# Side-chain requirements of a minibinder interface with DinB

A loop tryptophan, accompanied by a phenylalanine and a tyrosine from a nearby helix, marked the site examined on the damage-inducible protein DinB. Variants of a 78-residue minibinder were compared at this site. None was made or assayed, and all structures and binding effects are predictions.

Target sequence: MSELLTPETLLAHWQGHRRLTRRVIEAFPDDQLFSFSIGGMRPFGRLGWEMAGTVANTLHALEHDDWTGKGVDAGERTNTKAALLDVWDAGTARLNAEFPSYSAQYLATEQDMAWGRGSPMRFLLYQIDNEVHHRGQGYVYLRALGIEPPPFYVR

Starting binder sequence: MSLLDELQSFGTLADALARIQEVMDAGDPTQSEQFQILWFLSDNDPDSPTPDPGITFDPDDQARIRELRELVYRYMSQ

Modelled complex:
């Protein structure tokens, strides 16, 4: 029996990508995670903070039915691997606990959003796409540092 | 107060657009700030995917909005 993309399948897909991104964060030397980049782009640690923030921002938007971009980029960020991974893991737990309460019907409903009309599901796919895109950036950074990145097909 | 609430509180569009430039010049807007800026620019942009048909706009403001949107998109790509 074929399945359509369900909230459960979407969550599993997102968490799989987040596990791989977590391994990429781990693979960077501690002293280069927030300092090394190529071509004037952001260091991977800063991209990591953005990706960690997408969980909190997505859950805030879902909870408040507010797709204007208002979020919870709250608190000071300590630019260390340990601090980033702590927030990453808290986001994993929150996503597992909170995301399942939202229905497929709600996630498919089109609304006005910061970048145009779309659905919460399209926004979630954008967040996953953004993570995959920047993780590819992280792979290039790791190879430039002489480090073999994690296998892209293992999640 | 959110950045979007702040932007909506300015007495003129030009002042709100200047504030957006300040946020981008600071060099590390959060994703929430990026999206709130895009929301505000879309609300005030005759070229947006969902423009308000009753909007009257100044060509200088229109050009400035386009420039700021491209600045945000460029940052998002880095």
């Amino acid at each position: 029996m074929s399945e359509l993309l369900t909230p459960e399948t979407l969550l599993a897909h997102w968490q799989g990508h987040r596990r791989l991104t977590r391994r990429v964060i781990e693979a960077f030397p501690d002293d280069q995670l927030f300092s090394f980049s190529i071509g004037g782009m952001r260091p991977f640690g800063r991209l990591g903070w953005e990706m960690a923030g997408t969980v909190a921002n997505t859950l805030h938007a879902l909870e408040h039915d507010d797709w204007t971009g208002k979020g919870v980029d709250a608190g000071e960020r300590t630019n260390t691997k340990a601090a980033l991974l702590d927030v990453w893991d808290a986001g994993t737990a929150r996503l597992n606990a909170e995301f399942p309460s939202y229905s497929a019907q709600y996630l498919a409903t089109e609304q006005d959003m910061a970048w145009g009309r779309g659905s919460p599901m399209r926004f979630l796919l954008y967040q996953i796409d953004n993570e995959v895109h920047h993780r590819g950036q992280g792979y290039v950074y790791l190879r430039a540092l002489g480090i073999e990145p994690p296998p892209f097909y293992v999640r | 107060m959110s950045l979007l609430d702040e932007l909506q509180s300015f007495g003129t569009l030009a002042d709100a657009l200047a504030r957006i430039q300040e946020v981008m010049d600071a060099g590390d807007p959060t994703q929430s700030e990026q999206f709130q800026i895009l929301w505000f620019l879309s609300d005030n942009d005759p070229d947006s995917p969902t423009p308000d048909p009753g909007i009257t706009f100044d060509p200088d403001d229109q050009a400035r909005i386009r420039e700021l949107r491209e600045l945000v998109y460029r940052y998002m790509s880095q």

In each round, mutations were made in the binder and judged against the parent sequence, the best design up to that point. They were carried forward only where stated.

## Helix 3 and the surrounding polar contacts

Once Q36F was introduced in round 1, the design became a weaker predicted binder. Binder Q36, in helix 3, had rested against target G69 and K70, whereas the variant could not be placed reliably. This loop may accommodate a flexible amide more readily than a rigid ring.

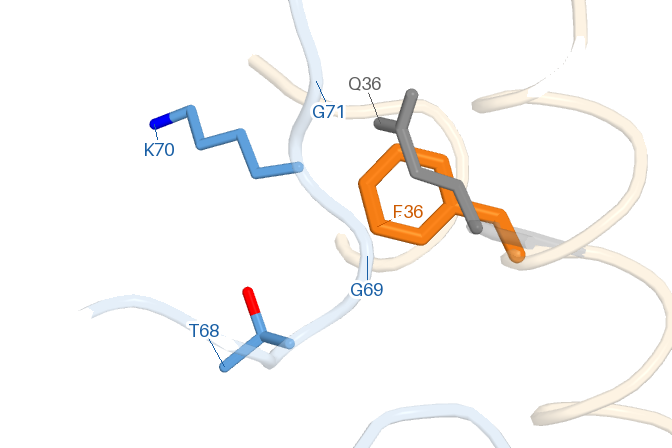
Q36F beside target T68, G69, K70 and G71, with the old side chain gray, the new one orange and target residues blue. Throughout, dashed lines are the polar contacts of just the one model drawn; the description keeps to bonds found in a majority of the models.

In round 2, L38P was computed to be strongly negative for binding. Binder L38 had contacted target A114, and no dependable complex was obtained with proline. Because proline lacks the amide hydrogen needed for helical hydrogen bonding, it probably distorted helix 3.

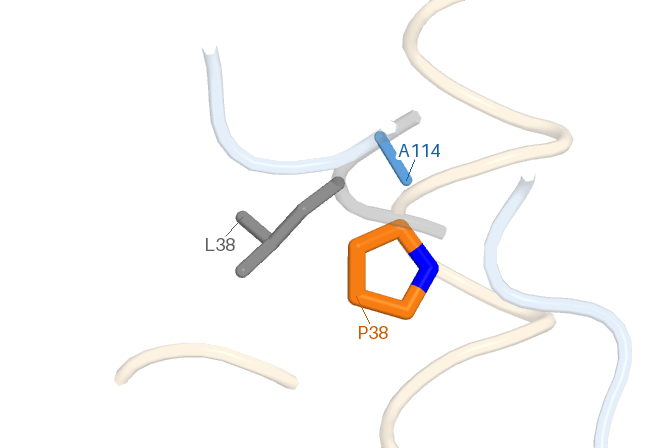
L38P beside target A114.

In round 3, T30N+Q36H+Y75Q was predicted to make the design bind much worse. Binder loop residue T30 had hydrogen-bonded to target D73, Q36 had met target G69 and K70, and Y75 in helix 4 had engaged target R42 and R46. The new binding mode was uncertain, and no single mutation could be blamed.

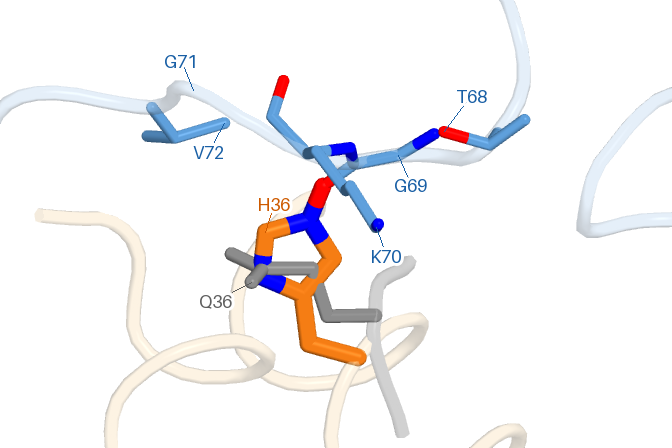
Q36H with the target loop from T68 to V72.

With G11D+F35E+P46K in round 4, the design became a far weaker binder in the model. Binder F35, in helix 3, had lain against target W115 and F123, while the two mutated loop positions lacked stable contacts. No reliable complex emerged. Placing a carboxylate against aromatic rings was a plausible cause, although F35E was not examined alone.

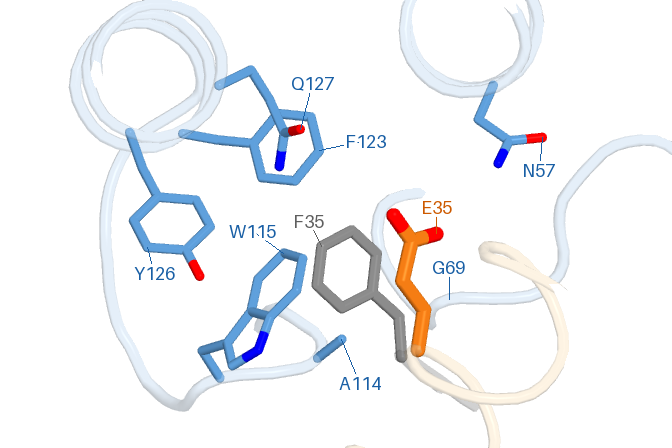
F35E among target residues including A114, W115, F123 and Y126.

Against the parent sequence, the computed effect of D28Y+Q34E+S77D in round 5 was negative. Binder loop residue D28 had formed a salt bridge with target R46, Q34 in helix 3 had hydrogen-bonded to target E50, and S77 in helix 4 had grazed target H133 and H134. The variant's placement was unresolved, but loss of the ion pair or repulsion from E50 could have contributed.

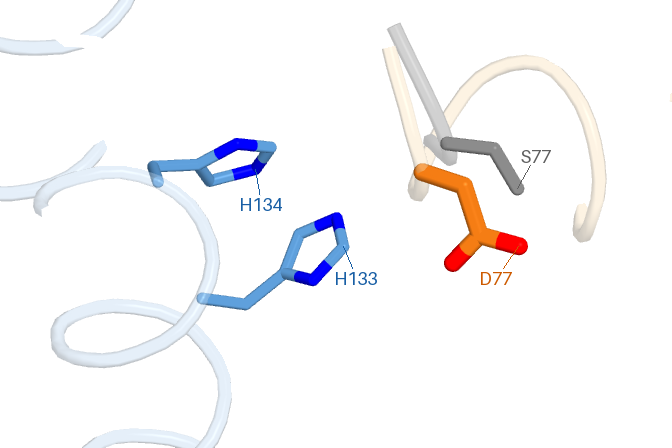
S77D beside target H133 and H134.

In round 6, S42R+S48D+T56S was predicted to make the design bind better, and this variant became the parent sequence. In helix 3, binder S42 had only brushed target A114; the longer arginine also reached lightly to target D112, M113 and G116. Neither mutated loop position held a steady contact before or after. Attraction to D112 may have helped, but these marginal contacts did not clearly explain the gain.

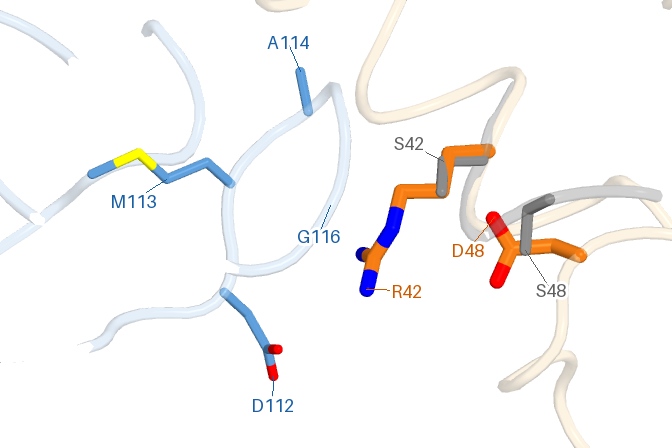
S42R+S48D with target D112, M113, A114 and G116.

## Helix 1 and the target's K70 loop

Once D5K+L38F+Y75F was introduced in round 7, predicted binding became much weaker. Binder D5, in helix 1, had paired with target K70, so lysine would be expected to replace attraction with repulsion. Binder L38 had skimmed target A114, and Y75 had engaged target R42. Their contributions could not be separated, and the variant had no trustworthy orientation.

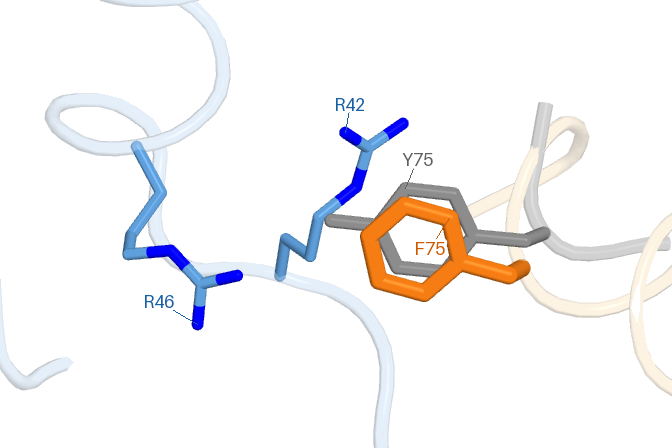
Y75F beside target R42 and R46.

For D28L+S32A+Q34E in round 8, the computed outcome was strongly negative. The mutations removed the charge that paired with target R46, deleted a helix 3 hydroxyl bonded to the backbone of target G69 and G71, and put an acid at the position facing target E50. Any of these might explain the lack of a well-defined complex.

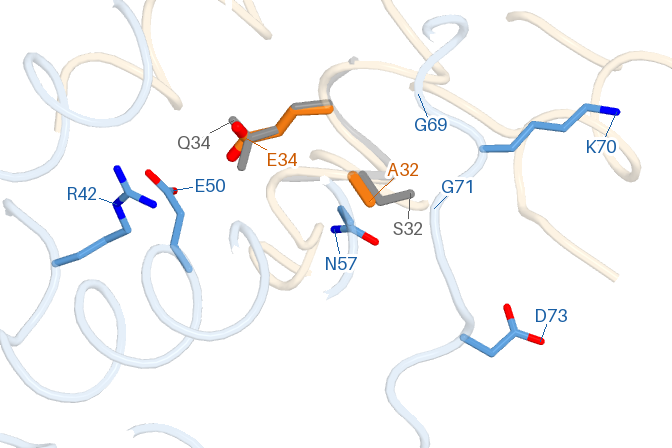
S32A+Q34E with target residues including E50, G69, G71 and D73.

In round 9, D5W was predicted to make the design bind worse. The salt bridge to target K70 disappeared, and tryptophan found no lasting partner. Binder L4 also lost its contact with K70, although binder Q31 gained a hydrogen bond to target T54. This single mutation suggested that an acid at position 5 helped hold helix 1 against the loop.

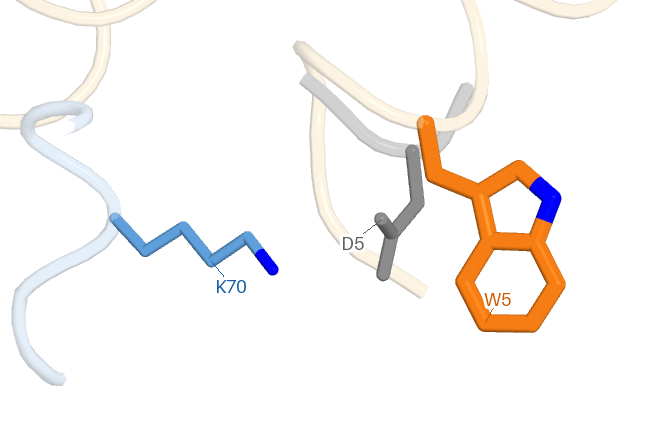
D5W beside target K70.

With L4D+Q36W+M76R in round 10, the design became a far weaker predicted binder. Binder L4 and Q36 had together covered target T68, G69 and K70, while the backbone of M76 in helix 4 had bonded to target H134. The variant could not be positioned with confidence. The result was consistent with a penalty for rings at position 36, but two nonpolar side chains had also become charged.

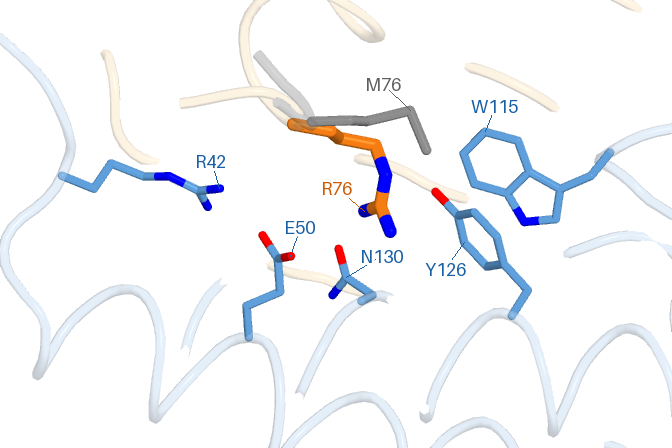
M76R with target R42, E50, W115, Y126 and N130.

In round 11, L4S+Q31S+Q34W was computed to be strongly unfavorable. Binder L4 had contacted target T68 and K70, Q31 in helix 3 had met target T54 and hydrogen-bonded to Q127, and Q34 had bonded to target E50. The serines may have been too short or the tryptophan too bulky; no reliable geometry was available to decide.

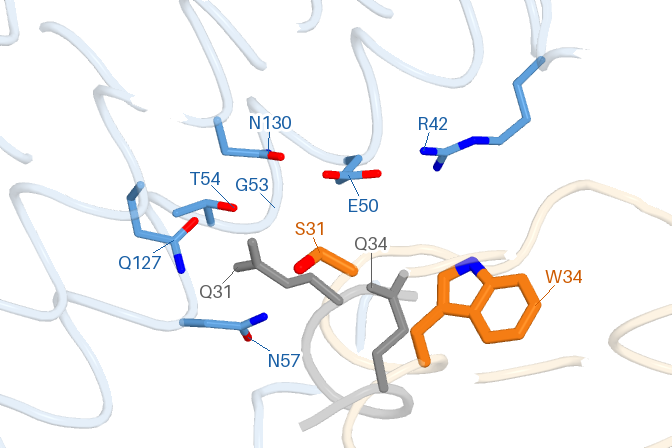
Q31S+Q34W with target residues including E50, T54, N57 and Q127.

## The target's D112 loop and the two ends of helix 3

In round 12, D43K was predicted to make the design bind better, and it was carried forward. The helix 3 aspartate had made no steady contact, whereas lysine formed a salt bridge with target D112. Binder R42 also gained contact with target W115, and binder S32 with target G71 and D73. Charge complementarity with D112 was the simplest explanation.

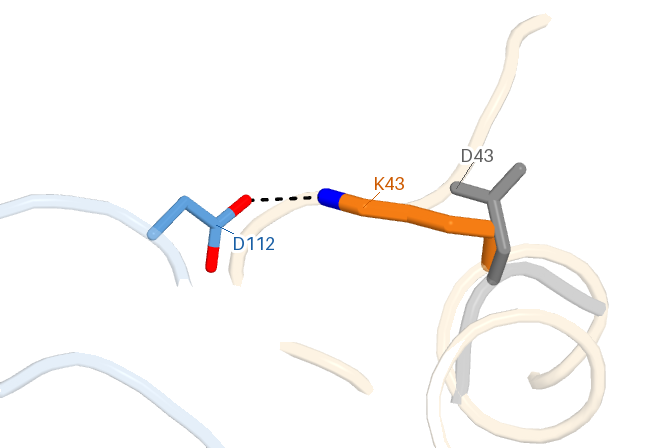
D43K beside target D112.

Once Q8N+F35L+K43L was introduced in round 13, modelled binding became weaker. Binder L35 kept target A114 and F123 and reached G69, but lost W115 and Y126. Binder L43 could not pair with target D112, and position 8 remained without a stable partner. Binder S32 and T50 also lost contacts. Reduced aromatic packing, the missing salt bridge or both could have been responsible.

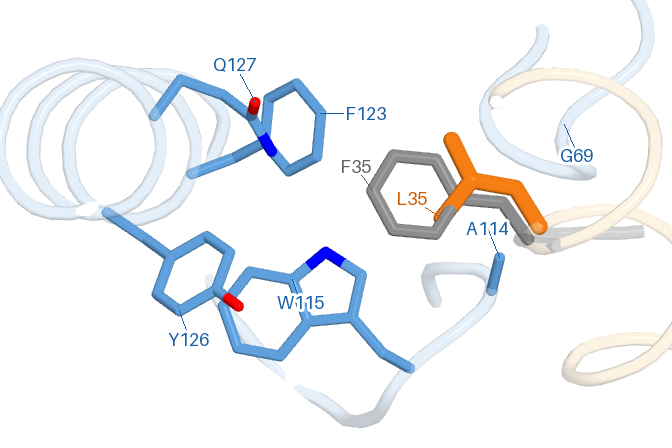
F35L among target residues including G69, A114, W115, F123 and Y126.

The computed effect of P29V+R42S+D48S in round 14 was positive, and the variant became the parent sequence. Binder R42 had by then formed a salt bridge with target D112 and contacted M113, W115 and G116; the restored serine instead hydrogen-bonded to the backbone of target A114. Binder V29 lightly touched target E50, where the loop proline had lacked a steady contact. Binder W39, P49 and T50 gained packing against target W67, G116 and D112, respectively, while some other contacts lapsed. The smaller residue at 42 may have allowed a closer fit, but its effect was not isolated.

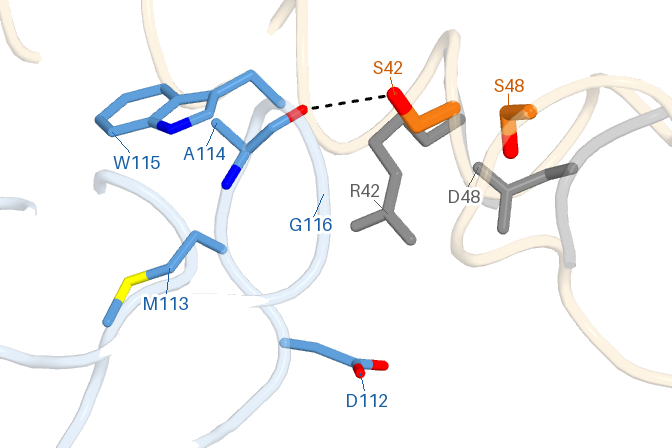
R42S+D48S with the target loop from D112 to G116.

In round 15, T50L was predicted to leave binding about the same and was not retained. The binder's loop threonine had contacted target D112, G116 and R117, whereas leucine met D112 and M113. Binder P49 gained contact with target W115, but binder K43 lost its salt bridge, so the changes may have offset one another.

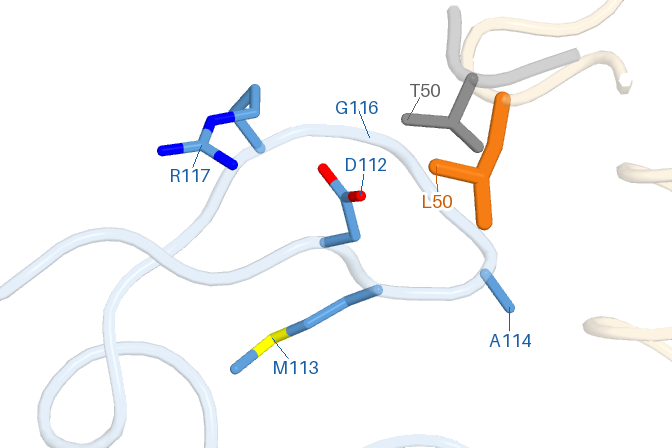
T50L with target D112, M113, A114, G116 and R117.

With Q34G+W39R+Q78A in round 16, the design became a much weaker predicted binder. In helix 3, binder R39 formed a salt bridge with target D112 and a hydrogen bond to the M113 backbone, but lost the tryptophan's contact with target W67. Binder G34 gave up the bond to target E50, and terminal A78 kept its backbone bonds but lost target M41. Binder L4 also disengaged. The new ion pair apparently could not compensate, and glycine may have destabilized the helix.

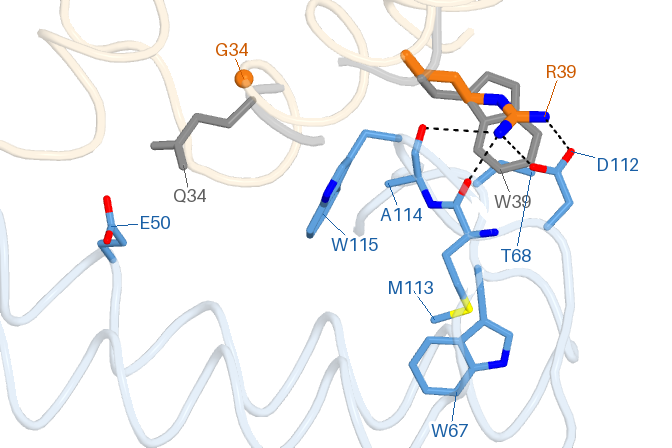
Q34G+W39R with target residues including E50, W67, T68, D112 and M113.

In round 17, S32N was computed to be essentially neutral and was not retained. Serine had bonded to the backbone of target G69 and G71; asparagine instead bonded to target N57 and D73 and lay against G69. Binder Q36 gained hydrogen bonds to the target loop, while binder S2 and Q31 lost packing. One polar network seemingly substituted for another.

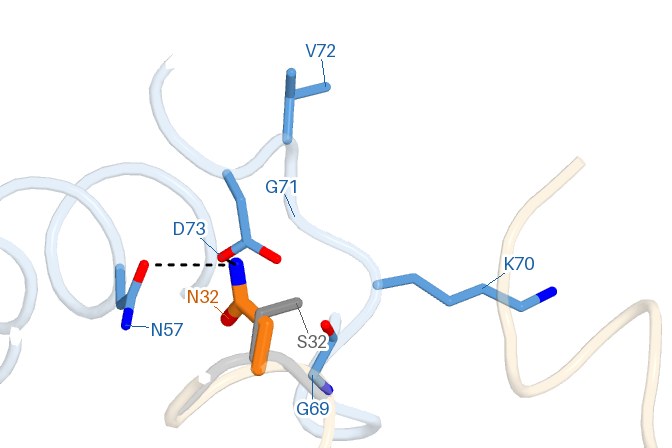
S32N with target N57 and the loop from G69 to D73.

## The complete interface

The best design overall came from round 14: MSLLDELQSFGTLADALARIQEVMDAGDVTQSEQFQILWFLSKNDPDSPTPDPGISFDPDDQARIRELRELVYRYMSQ

It differed from the start by P29V+D43K+T56S and was predicted to bind far better, with a confidently modelled interface. Of these mutations, only D43K was assessed alone.

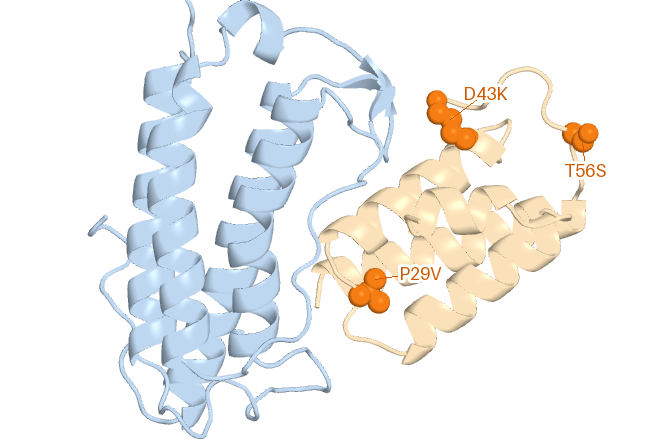
The final complex, with the target pale blue, the binder pale orange and side chains that differ from the start as orange spheres.

The predictions favored an interface built on binder helix 3. Large aromatics at 35 and 39 covered the target surfaces around W115 and W67, although both were varied only alongside other positions. Single mutations supported lysine at 43 opposite target D112, aspartate at 5 opposite target K70, glutamine over phenylalanine at 36, and leucine over proline at 38. Serine or asparagine served at 32, and threonine or leucine at 50.

Combined mutations more tentatively favored keeping binder L4 against target T68 and K70, D28 opposite target R46, glutamines at 31 and 34 for hydrogen bonding, a small serine at 42, and the C-terminal residues whose backbone engaged target R42, H134 and Q137. The predictions argued against helix-breaking residues in helix 3, rings at 36, charged replacements for the two aromatics, and like charges facing target K70, E50 or D112.